Scientist: Which surface of the target does this binder cover?

Colleague: The target is the chi subunit of DNA polymerase III from Oceanospirillales. The binder lies across a helical face rich in arginine and lysine, with an exposed tryptophan, and follows a neighbouring strand into the basic C-terminal tail. So the surface offers positive charge, greasy patches and free backbone groups.

Scientist: Here are the two chains we start from.
Target: MTQVDFYILPSTETTEQLLFACRLTEKAWKRGHQVFIQAQDQAQAEHIDQLLWQFRPDSFIPHLLITDENVASVPVAIGFDENCGQHHDVMINLCPHIPDHFSRFERVAEIVYQQQTLLAAKRDGWRFYQQRGYLLNRHDMRNR
Starting binder: NASARREGESEEAHADRIIERGFNGESDIRNVTETDSNGETYIVATFDPNGRQVPLADLFEPQQQ

Structure prediction before any mutation:
């Protein structure tokens, strides 16, 4: 059954969410996991695609957009719609809302930063998972 | 709070540590689950590390003054 991790960042900025997603992808990849990154739209998908090469000087994570015909040959795929391909270990969700295909994955990572609209959406997402009995983990990275 | 940034810890090291905790199945909350007659498991309560029940409204909001 799908496990869900909520990472609660102290930042107020989407940029920090994207950087965290890159670090998360790297750790999953080094553990031998296949990763799917769910972007909000094609523009964000293209942004994270570029950022994965740039967020660390020595990053070599093999990754492709879901629209690439060779996407099944790499450990990391990036999508922005209903197409999630064949990657099944980890989904990293950059959307405020939960993609319908989330249950295809063994693990889901939700990344929360301190913006009111996102916070409201992620509370709804937590309630959704909770009401359906998914295992929920919380990682509160704020200084509280 | 095990997930908060430690003194002297860089942002990158903080993120790395918490991500490792996530993949290791660790959490800063405890879920209480029940299993119904069909074998389906669901969460009935959620508690912080101090044993206090966590209201949904407090999950992601700072208590900062």
């Amino acid at each position: 059954m799908t496990q869900v991790d909520f990472y609660i960042l102290p930042s107020t900025e989407t940029t920090e969410q994207l950087l965290f997603a890159c670090r998360l992808t790297e750790k999953a990849w080094k553990r031998g996991h296949q990763v799917f990154i769910q972007a909000q739209d094609q523009a964000q998908a293209e942004h994270i695609d570029q950022l994965l090469w740039q967020f660390r000087p020595d990053s070599f994570i093999p990754h492709l957009l879901i629209t690439d015909e060779n996407v099944a040959s790499v450990p990391v795929a990036i999508g922005f719609d209903e197409n999630c391909g064949q990657h099944h270990d980890v989904m990293i969700n950059l959307c405020p809302h939960i993609p319908d295909h989330f249950s295809r994955f063994e693990r889901v990572a939700e990344i929360v930063y301190q913006q009111q609209t996102l916070l409201a959406a992620k509370r709804d997402g937590w309630r959704f998972y909770q009401q359906r009995g998914y295992l929920l983990n919380r990682h509160d990275m704020r200084n509280r | 709070n095990a997930s908060a940034r430690r003194e002297g810890e860089s942002e990158e090291a903080h993120a790395d540590r918490i991500i490792e905790r996530g993949f290791n199945g660790e959490s800063d909350i405890r879920n209480v689950t029940e299993t119904d007659s069909n074998g389906e498991t669901y969460i009935v309560a959620t508690f912080d590390p101090n044993g206090r029940q966590v209201p949904l409204a407090d999950l992601f909001e700072p208590q900062q003054q």

Colleague: Keep in mind that every structure and every outcome here comes from computation; nothing has been measured, and real binding is unknown.

Scientist: The first design changes the binder's C-terminal loop: glutamate 61 to lysine. What happens?

Colleague: It is predicted to be neutral, so the incumbent stays. Glu61 packs against the target's Arg123 and forms a salt bridge with it, while its backbone hydrogen-bonds to the target's Arg142 and Arg144. Lys61 keeps only the Arg142 bond. Losing the salt bridge fits the charge reversal, yet the predicted cost is not visible.

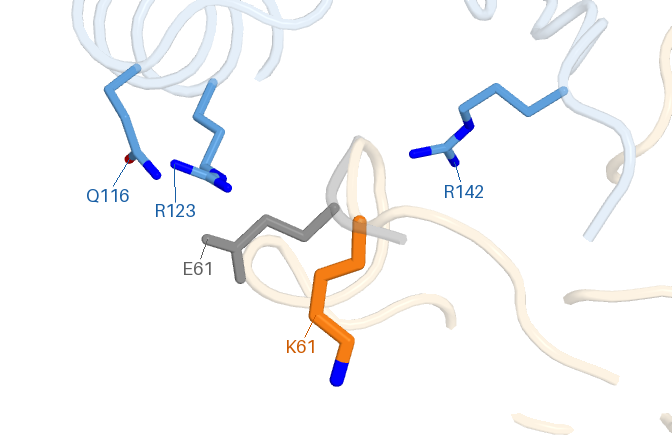
Glutamate 61 to lysine, with the old side chain in gray, the new one in orange, and the target's Gln116, Arg123 and Arg142 in blue. Here and below, any dashes link polar atoms that lie close in one sampled model; the text follows the consensus of the predictions, so the two can differ.

Scientist: Next, in the binder's second strand, isoleucine 43 to valine?

Colleague: This trim is predicted to be neutral, and the incumbent is unchanged. Ile43 packs on the target's Gln130 and Leu136. Val43 instead rests on the target's Gly133, Tyr134 and Leu135, with a backbone hydrogen bond to Gly133. Those new contacts may offset the lost ones.

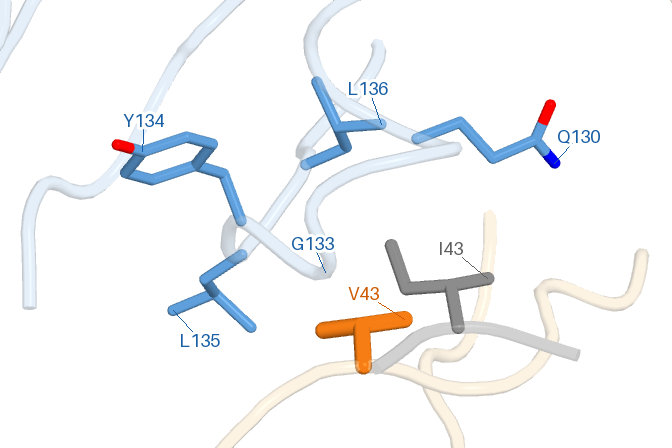
Isoleucine 43 to valine, with the target's Gln130, Gly133, Tyr134, Leu135 and Leu136.

Scientist: What about the first strand, asparagine 31 to aspartate?

Colleague: Again the replacement is predicted to be neutral, and we keep the incumbent. Asn31's side chain hydrogen-bonds to the backbone of the target's Leu136; Asp31 has no steady contact. Aspartate is similar in size but charged, which may suit that spot less well. Even so, the lost bond doesn't show up in the outcome.

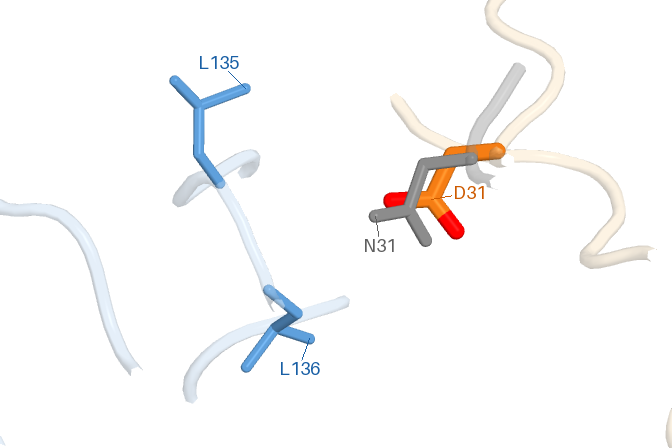
Asparagine 31 to aspartate, with the target's Leu135 and Leu136.

Scientist: Now the loop before that strand: aspartate 28 to alanine.

Colleague: That one is predicted to be deleterious, so it is dropped. Asp28 forms a salt bridge with the target's Arg138, pairs with it backbone to backbone, and reaches the backbone of the target's Asp140 with its side chain. Ala28 holds none of these steadily. The likely reason is simple: alanine has no charge to offer an arginine.

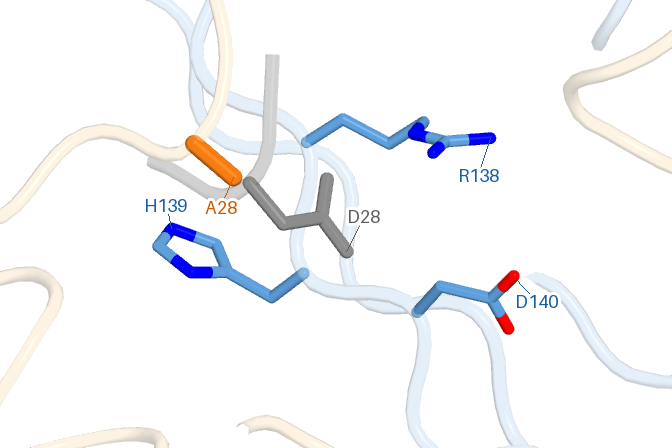
Aspartate 28 to alanine, with the target's Arg138, His139 and Asp140.

Scientist: On the first helix, isoleucine 18 to valine?

Colleague: Predicted to be neutral; the incumbent holds. Both side chains pack on the target's Tyr7, His139 and Met141. Valine is one carbon smaller but just as greasy, which probably explains the small difference.

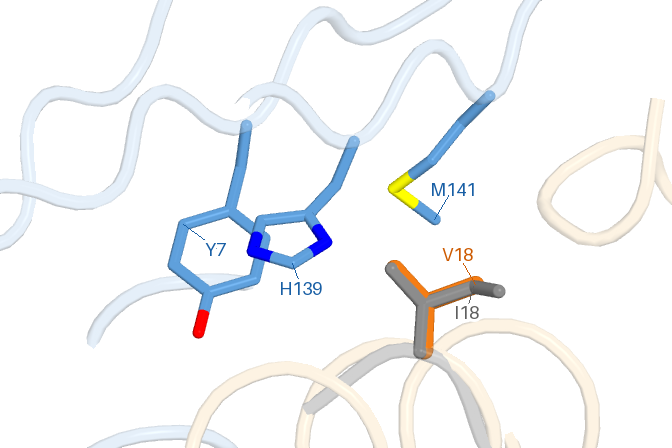
Isoleucine 18 to valine, with the target's Tyr7, His139 and Met141.

Scientist: Back in the C-terminal loop, leucine 59 to isoleucine. The two have the same atoms, differently branched.

Colleague: This replacement is predicted to be beneficial, and it becomes the new incumbent. Leu59 packs on the target's Trp126. Ile59 keeps that contact, adds packing on the target's Arg138, and gains a backbone hydrogen bond to it. Since the two residues are equally greasy, the change in shape is the probable cause.

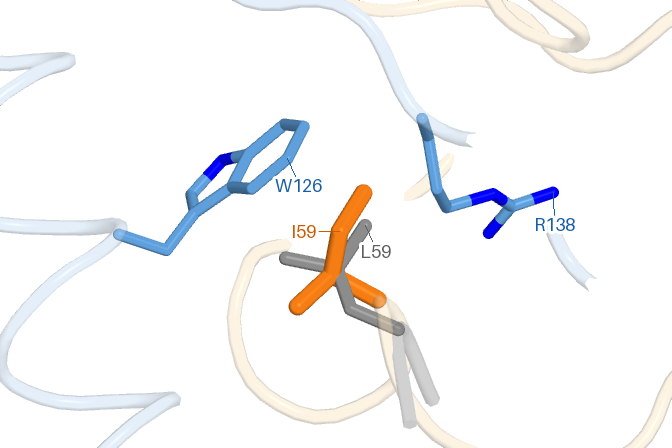
Leucine 59 to isoleucine, with the target's Trp126 and Arg138.

Scientist: With Ile59 in place, take the N-terminal loop: arginine 5 to glutamine.

Colleague: It is predicted to be neutral, and Arg5 stays. Arg5 only grazes the target's Met141, whereas Gln5 makes a backbone hydrogen bond to the target's Asn143. Removing a positive charge near a basic tail sounds helpful, but no clear gain is predicted.

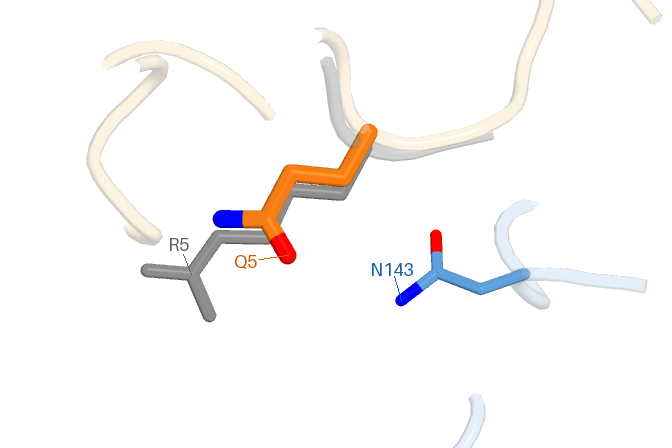
Arginine 5 to glutamine, with the target's Asn143.

Scientist: Two residues earlier, serine 3 to histidine?

Colleague: No real change: it is predicted to be neutral, and the incumbent remains. Ser3 packs on the target's His139 and Asp140. His3 packs on His139 and hydrogen-bonds to it, but its packing on Asp140 goes, as does a hydrogen bond from the binder's Asn1 to Asp140's backbone. Gains and losses may roughly cancel.

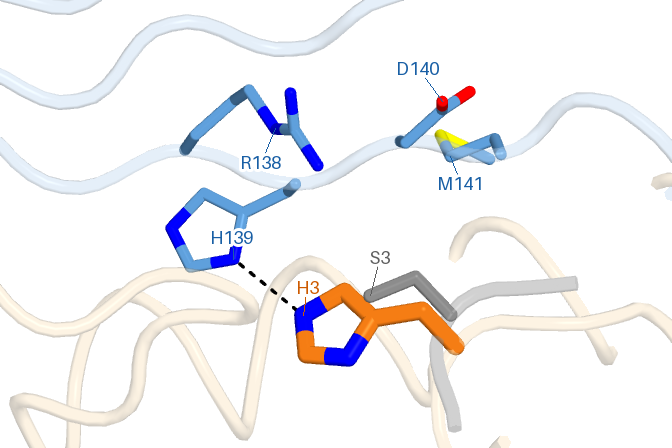
Serine 3 to histidine, with the target's Arg138, His139, Asp140 and Met141.

Scientist: Next to Asp28 sits a greasy loop residue. What does isoleucine 29 to histidine do?

Colleague: It is predicted to be deleterious and is not kept. Ile29 packs on the target's Trp126 and Arg138; His29 touches only Arg138. A more polar ring is probably a poorer partner for this patch.

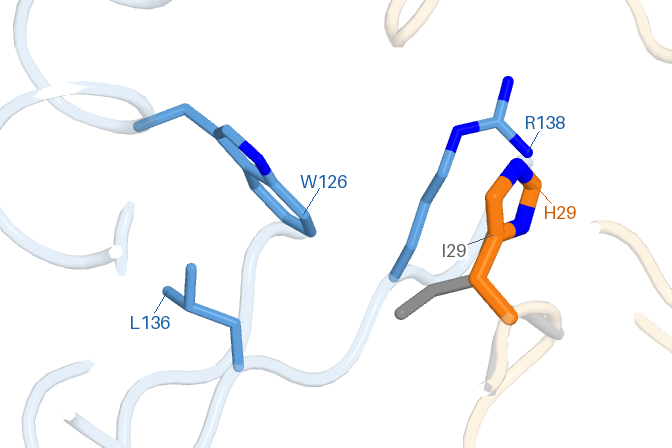
Isoleucine 29 to histidine, with the target's Trp126, Leu136 and Arg138.

Scientist: And isoleucine 29 to alanine, which stays nonpolar but is much smaller?

Colleague: Also predicted to be deleterious; Ile29 remains. Ala29 likewise keeps Arg138 and loses Trp126. Being nonpolar doesn't seem to be enough, and the likely shortfall is bulk.

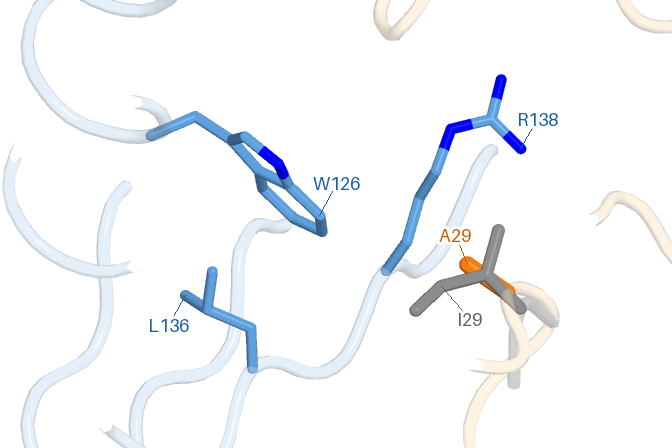
Isoleucine 29 to alanine, with the target's Trp126, Leu136 and Arg138.

Scientist: Return to position 28, then. Aspartate to glutamate keeps the charge.

Colleague: Even so, it is predicted to be deleterious, and Asp28 stays. Glu28 keeps the salt bridge and backbone pairing with the target's Arg138 and the bond to Asp140's backbone, and adds packing on Asp140. Elsewhere, the binder's Phe60 loses a backbone hydrogen bond to the target's Arg142. The local contacts don't explain the result; the longer side chain may fit less comfortably.

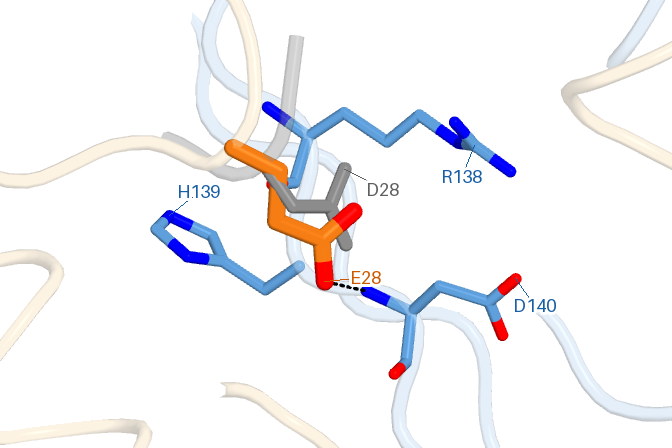
Aspartate 28 to glutamate, with the target's Arg138, His139 and Asp140.

Scientist: Valine 54 to isoleucine is in a loop with no steady target contact. Does it matter?

Colleague: It is predicted to be beneficial and is carried forward as the incumbent. Ile54 comes only loosely near the target's Arg138, and the binder's Ala4 now packs on the target's Asn143. A slightly larger greasy side chain might help here, but these contacts are too slight to account for the gain.

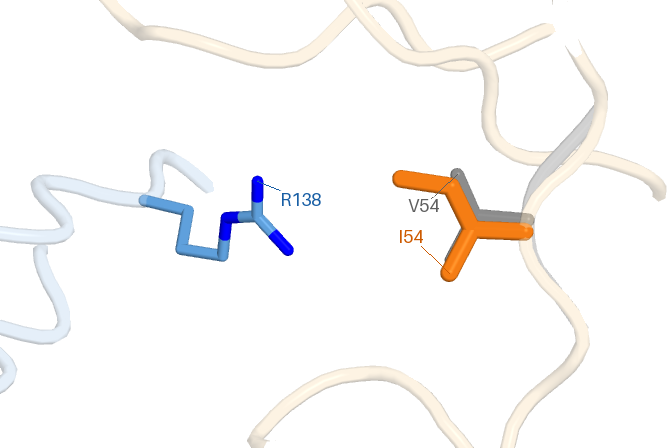
Valine 54 to isoleucine, with the target's Arg138.

Scientist: On that incumbent, isoleucine 29 to aspartate would put a negative charge beside the target's Arg138.

Colleague: The design is predicted to be deleterious, so Ile29 stays. Asp29 does gain a salt bridge with Arg138, but loses the packing on Trp126, and the neighbouring Asp28 loses its own salt bridge with that arginine. Two acids probably compete for one partner.

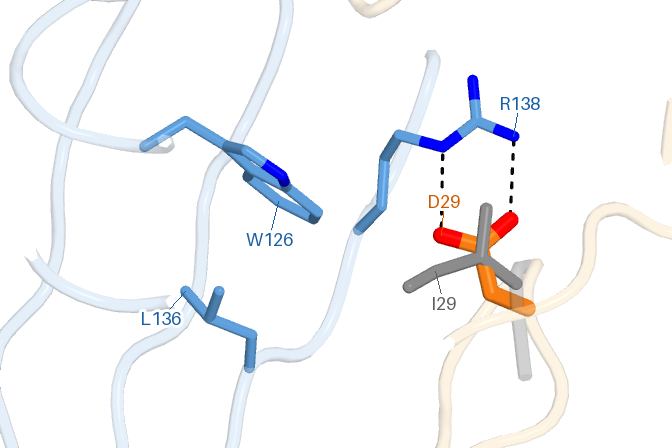
Isoleucine 29 to aspartate, with the target's Trp126, Leu136 and Arg138.

Scientist: At the end of the first helix, asparagine 24 to serine?

Colleague: Predicted to be neutral, with no change of incumbent. Asn24 hydrogen-bonds to the target's Arg31, and the shorter Ser24 has no steady contact. That single polar bond appears to carry little weight in the prediction.

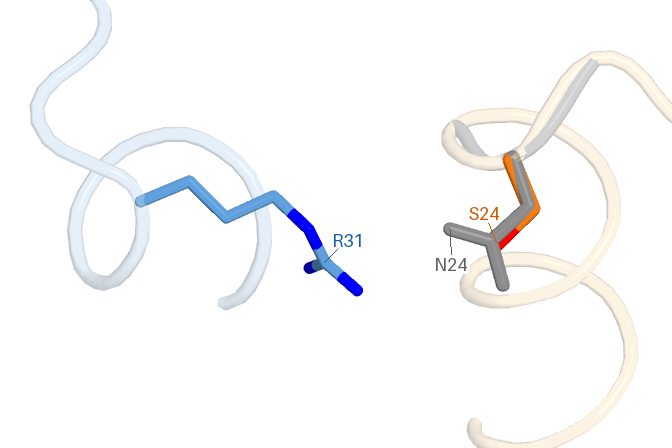
Asparagine 24 to serine, with the target's Arg31.

Scientist: Isoleucine 43 to valine comes round again, now with Ile59 and Ile54 present. Same answer?

Colleague: No, this time it is predicted to be deleterious, and Ile43 is retained. Val43 keeps its backbone pairing and packing with the target's Gln130 but loses Leu136, and the replacement contacts of the first attempt don't appear. The smaller side chain probably leaves Leu136 less well covered. The same edit can fare differently in a different background.

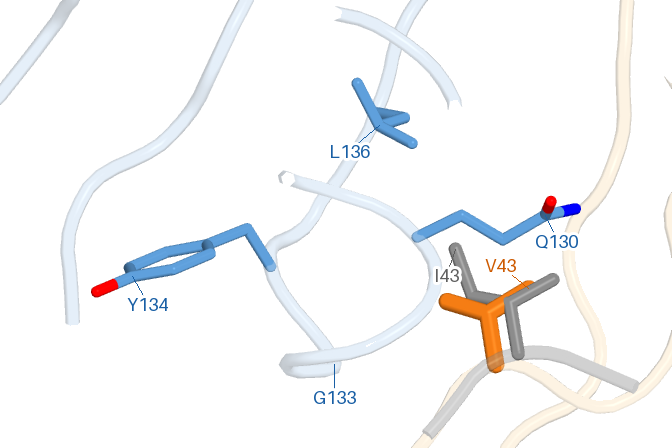
Isoleucine 43 to valine, with the target's Gln130, Gly133, Tyr134 and Leu136.

Scientist: One more at position 29: isoleucine to valine.

Colleague: It is predicted to be beneficial, and Val29 joins the incumbent. Oddly, Val29 packs only on the target's Arg138 and gives up Trp126, just as Ala29 does. Contacts alone therefore can't separate the two; a branched, greasy side chain of middling size may simply suit the spot.

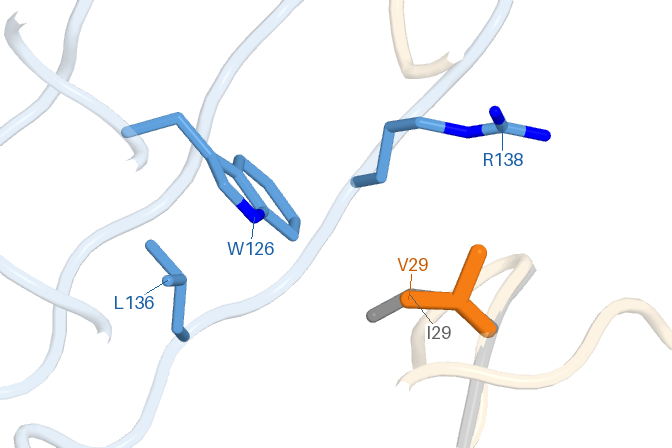
Isoleucine 29 to valine, with the target's Trp126, Leu136 and Arg138.

Scientist: On the first helix, glutamate 12 to leucine swaps charge for grease.

Colleague: That is predicted to be neutral, and Glu12 stays. Its salt bridge with the target's Arg56 gives way to Leu12 packing on the target's Arg23. One kind of contact seems to stand in for the other.

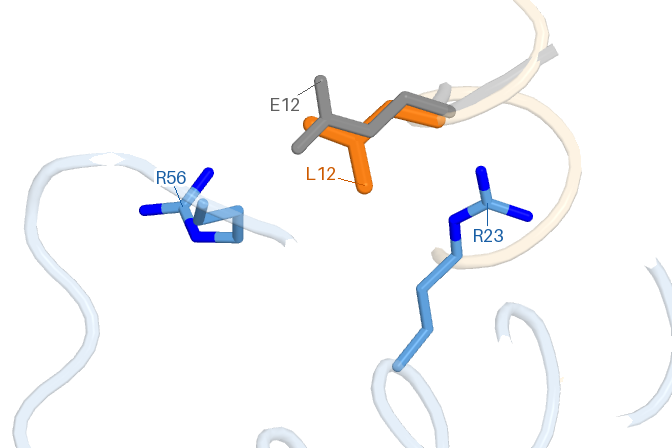
Glutamate 12 to leucine, with the target's Arg23 and Arg56.

Scientist: Near the N-terminus, alanine 4 to lysine?

Colleague: Neutral again, by prediction, and the incumbent is untouched. Ala4 lies loosely along the target's tail, from Asp140 to Arg144. Lys4's side chain hydrogen-bonds to Arg144's backbone, but bringing a positive charge to a basic tail may cancel the benefit.

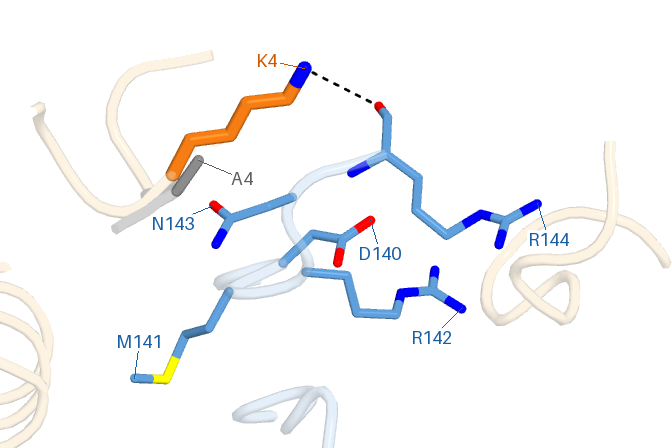
Alanine 4 to lysine, with the target's Asp140, Met141, Arg142, Asn143 and Arg144.

Scientist: And glutamate 26 to tyrosine, in the loop after the helix?

Colleague: It is predicted to be neutral, so Glu26 stays. Both residues only skim the target's Asp5, Asn137 and His139. An aromatic ring has little to offer without a surface to rest on.

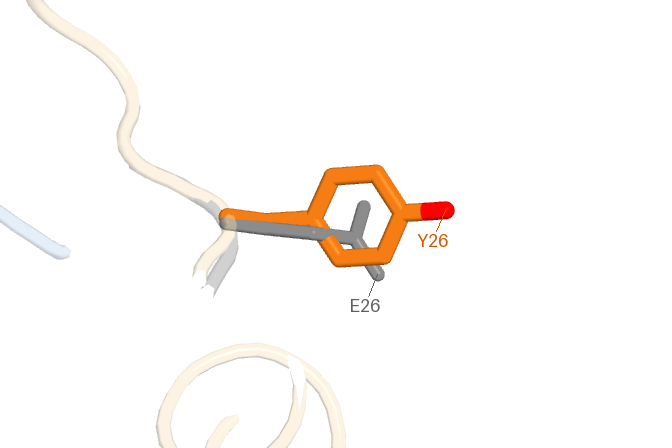
Glutamate 26 to tyrosine, with no target residue close enough to be drawn.

Scientist: So which design ends up best?

Colleague: The one carrying leucine 59 to isoleucine, valine 54 to isoleucine and isoleucine 29 to valine. It is predicted to be far better than the start.
Final binder: NASARREGESEEAHADRIIERGFNGESDVRNVTETDSNGETYIVATFDPNGRQIPLADIFEPQQQ

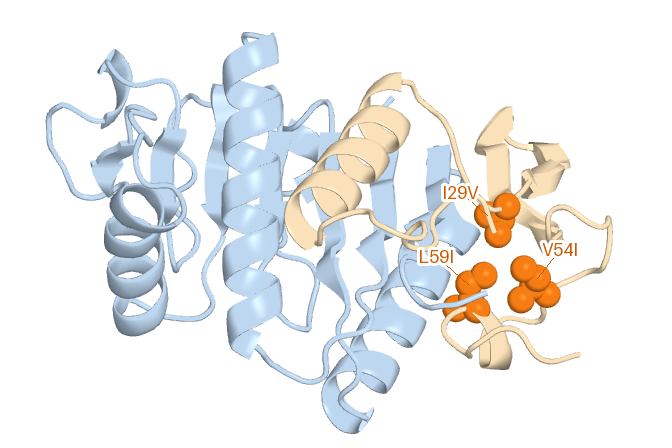
The whole final complex, with the target in pale blue, the binder in pale orange, and the side chains that differ from the start as orange spheres.

Scientist: What, then, does this target want from a binder?

Colleague: The predictions favor a short acid at position 28, facing the target's Arg138: both alanine and the longer glutamate do worse. Position 29 favors valine, then isoleucine; histidine, alanine and aspartate are best avoided. Isoleucine is favored at 59, beside Trp126 and Arg138, and at 54, though the reason there is unclear. At 43, isoleucine is the safer choice over valine, whose outcome depends on the background.

Scientist: And the rest of the interface?

Colleague: Phe23, Ile19 and Phe60 fill greasy contacts on the target's helices and strands, so large nonpolar side chains look sensible there, though none was varied. Positions 3, 4, 5, 12, 18, 24, 26, 31 and 61 tolerate the replacements tried. The broader caution is that an added salt bridge or hydrogen bond doesn't guarantee a better prediction, especially when it costs greasy packing or crowds a charge already in place.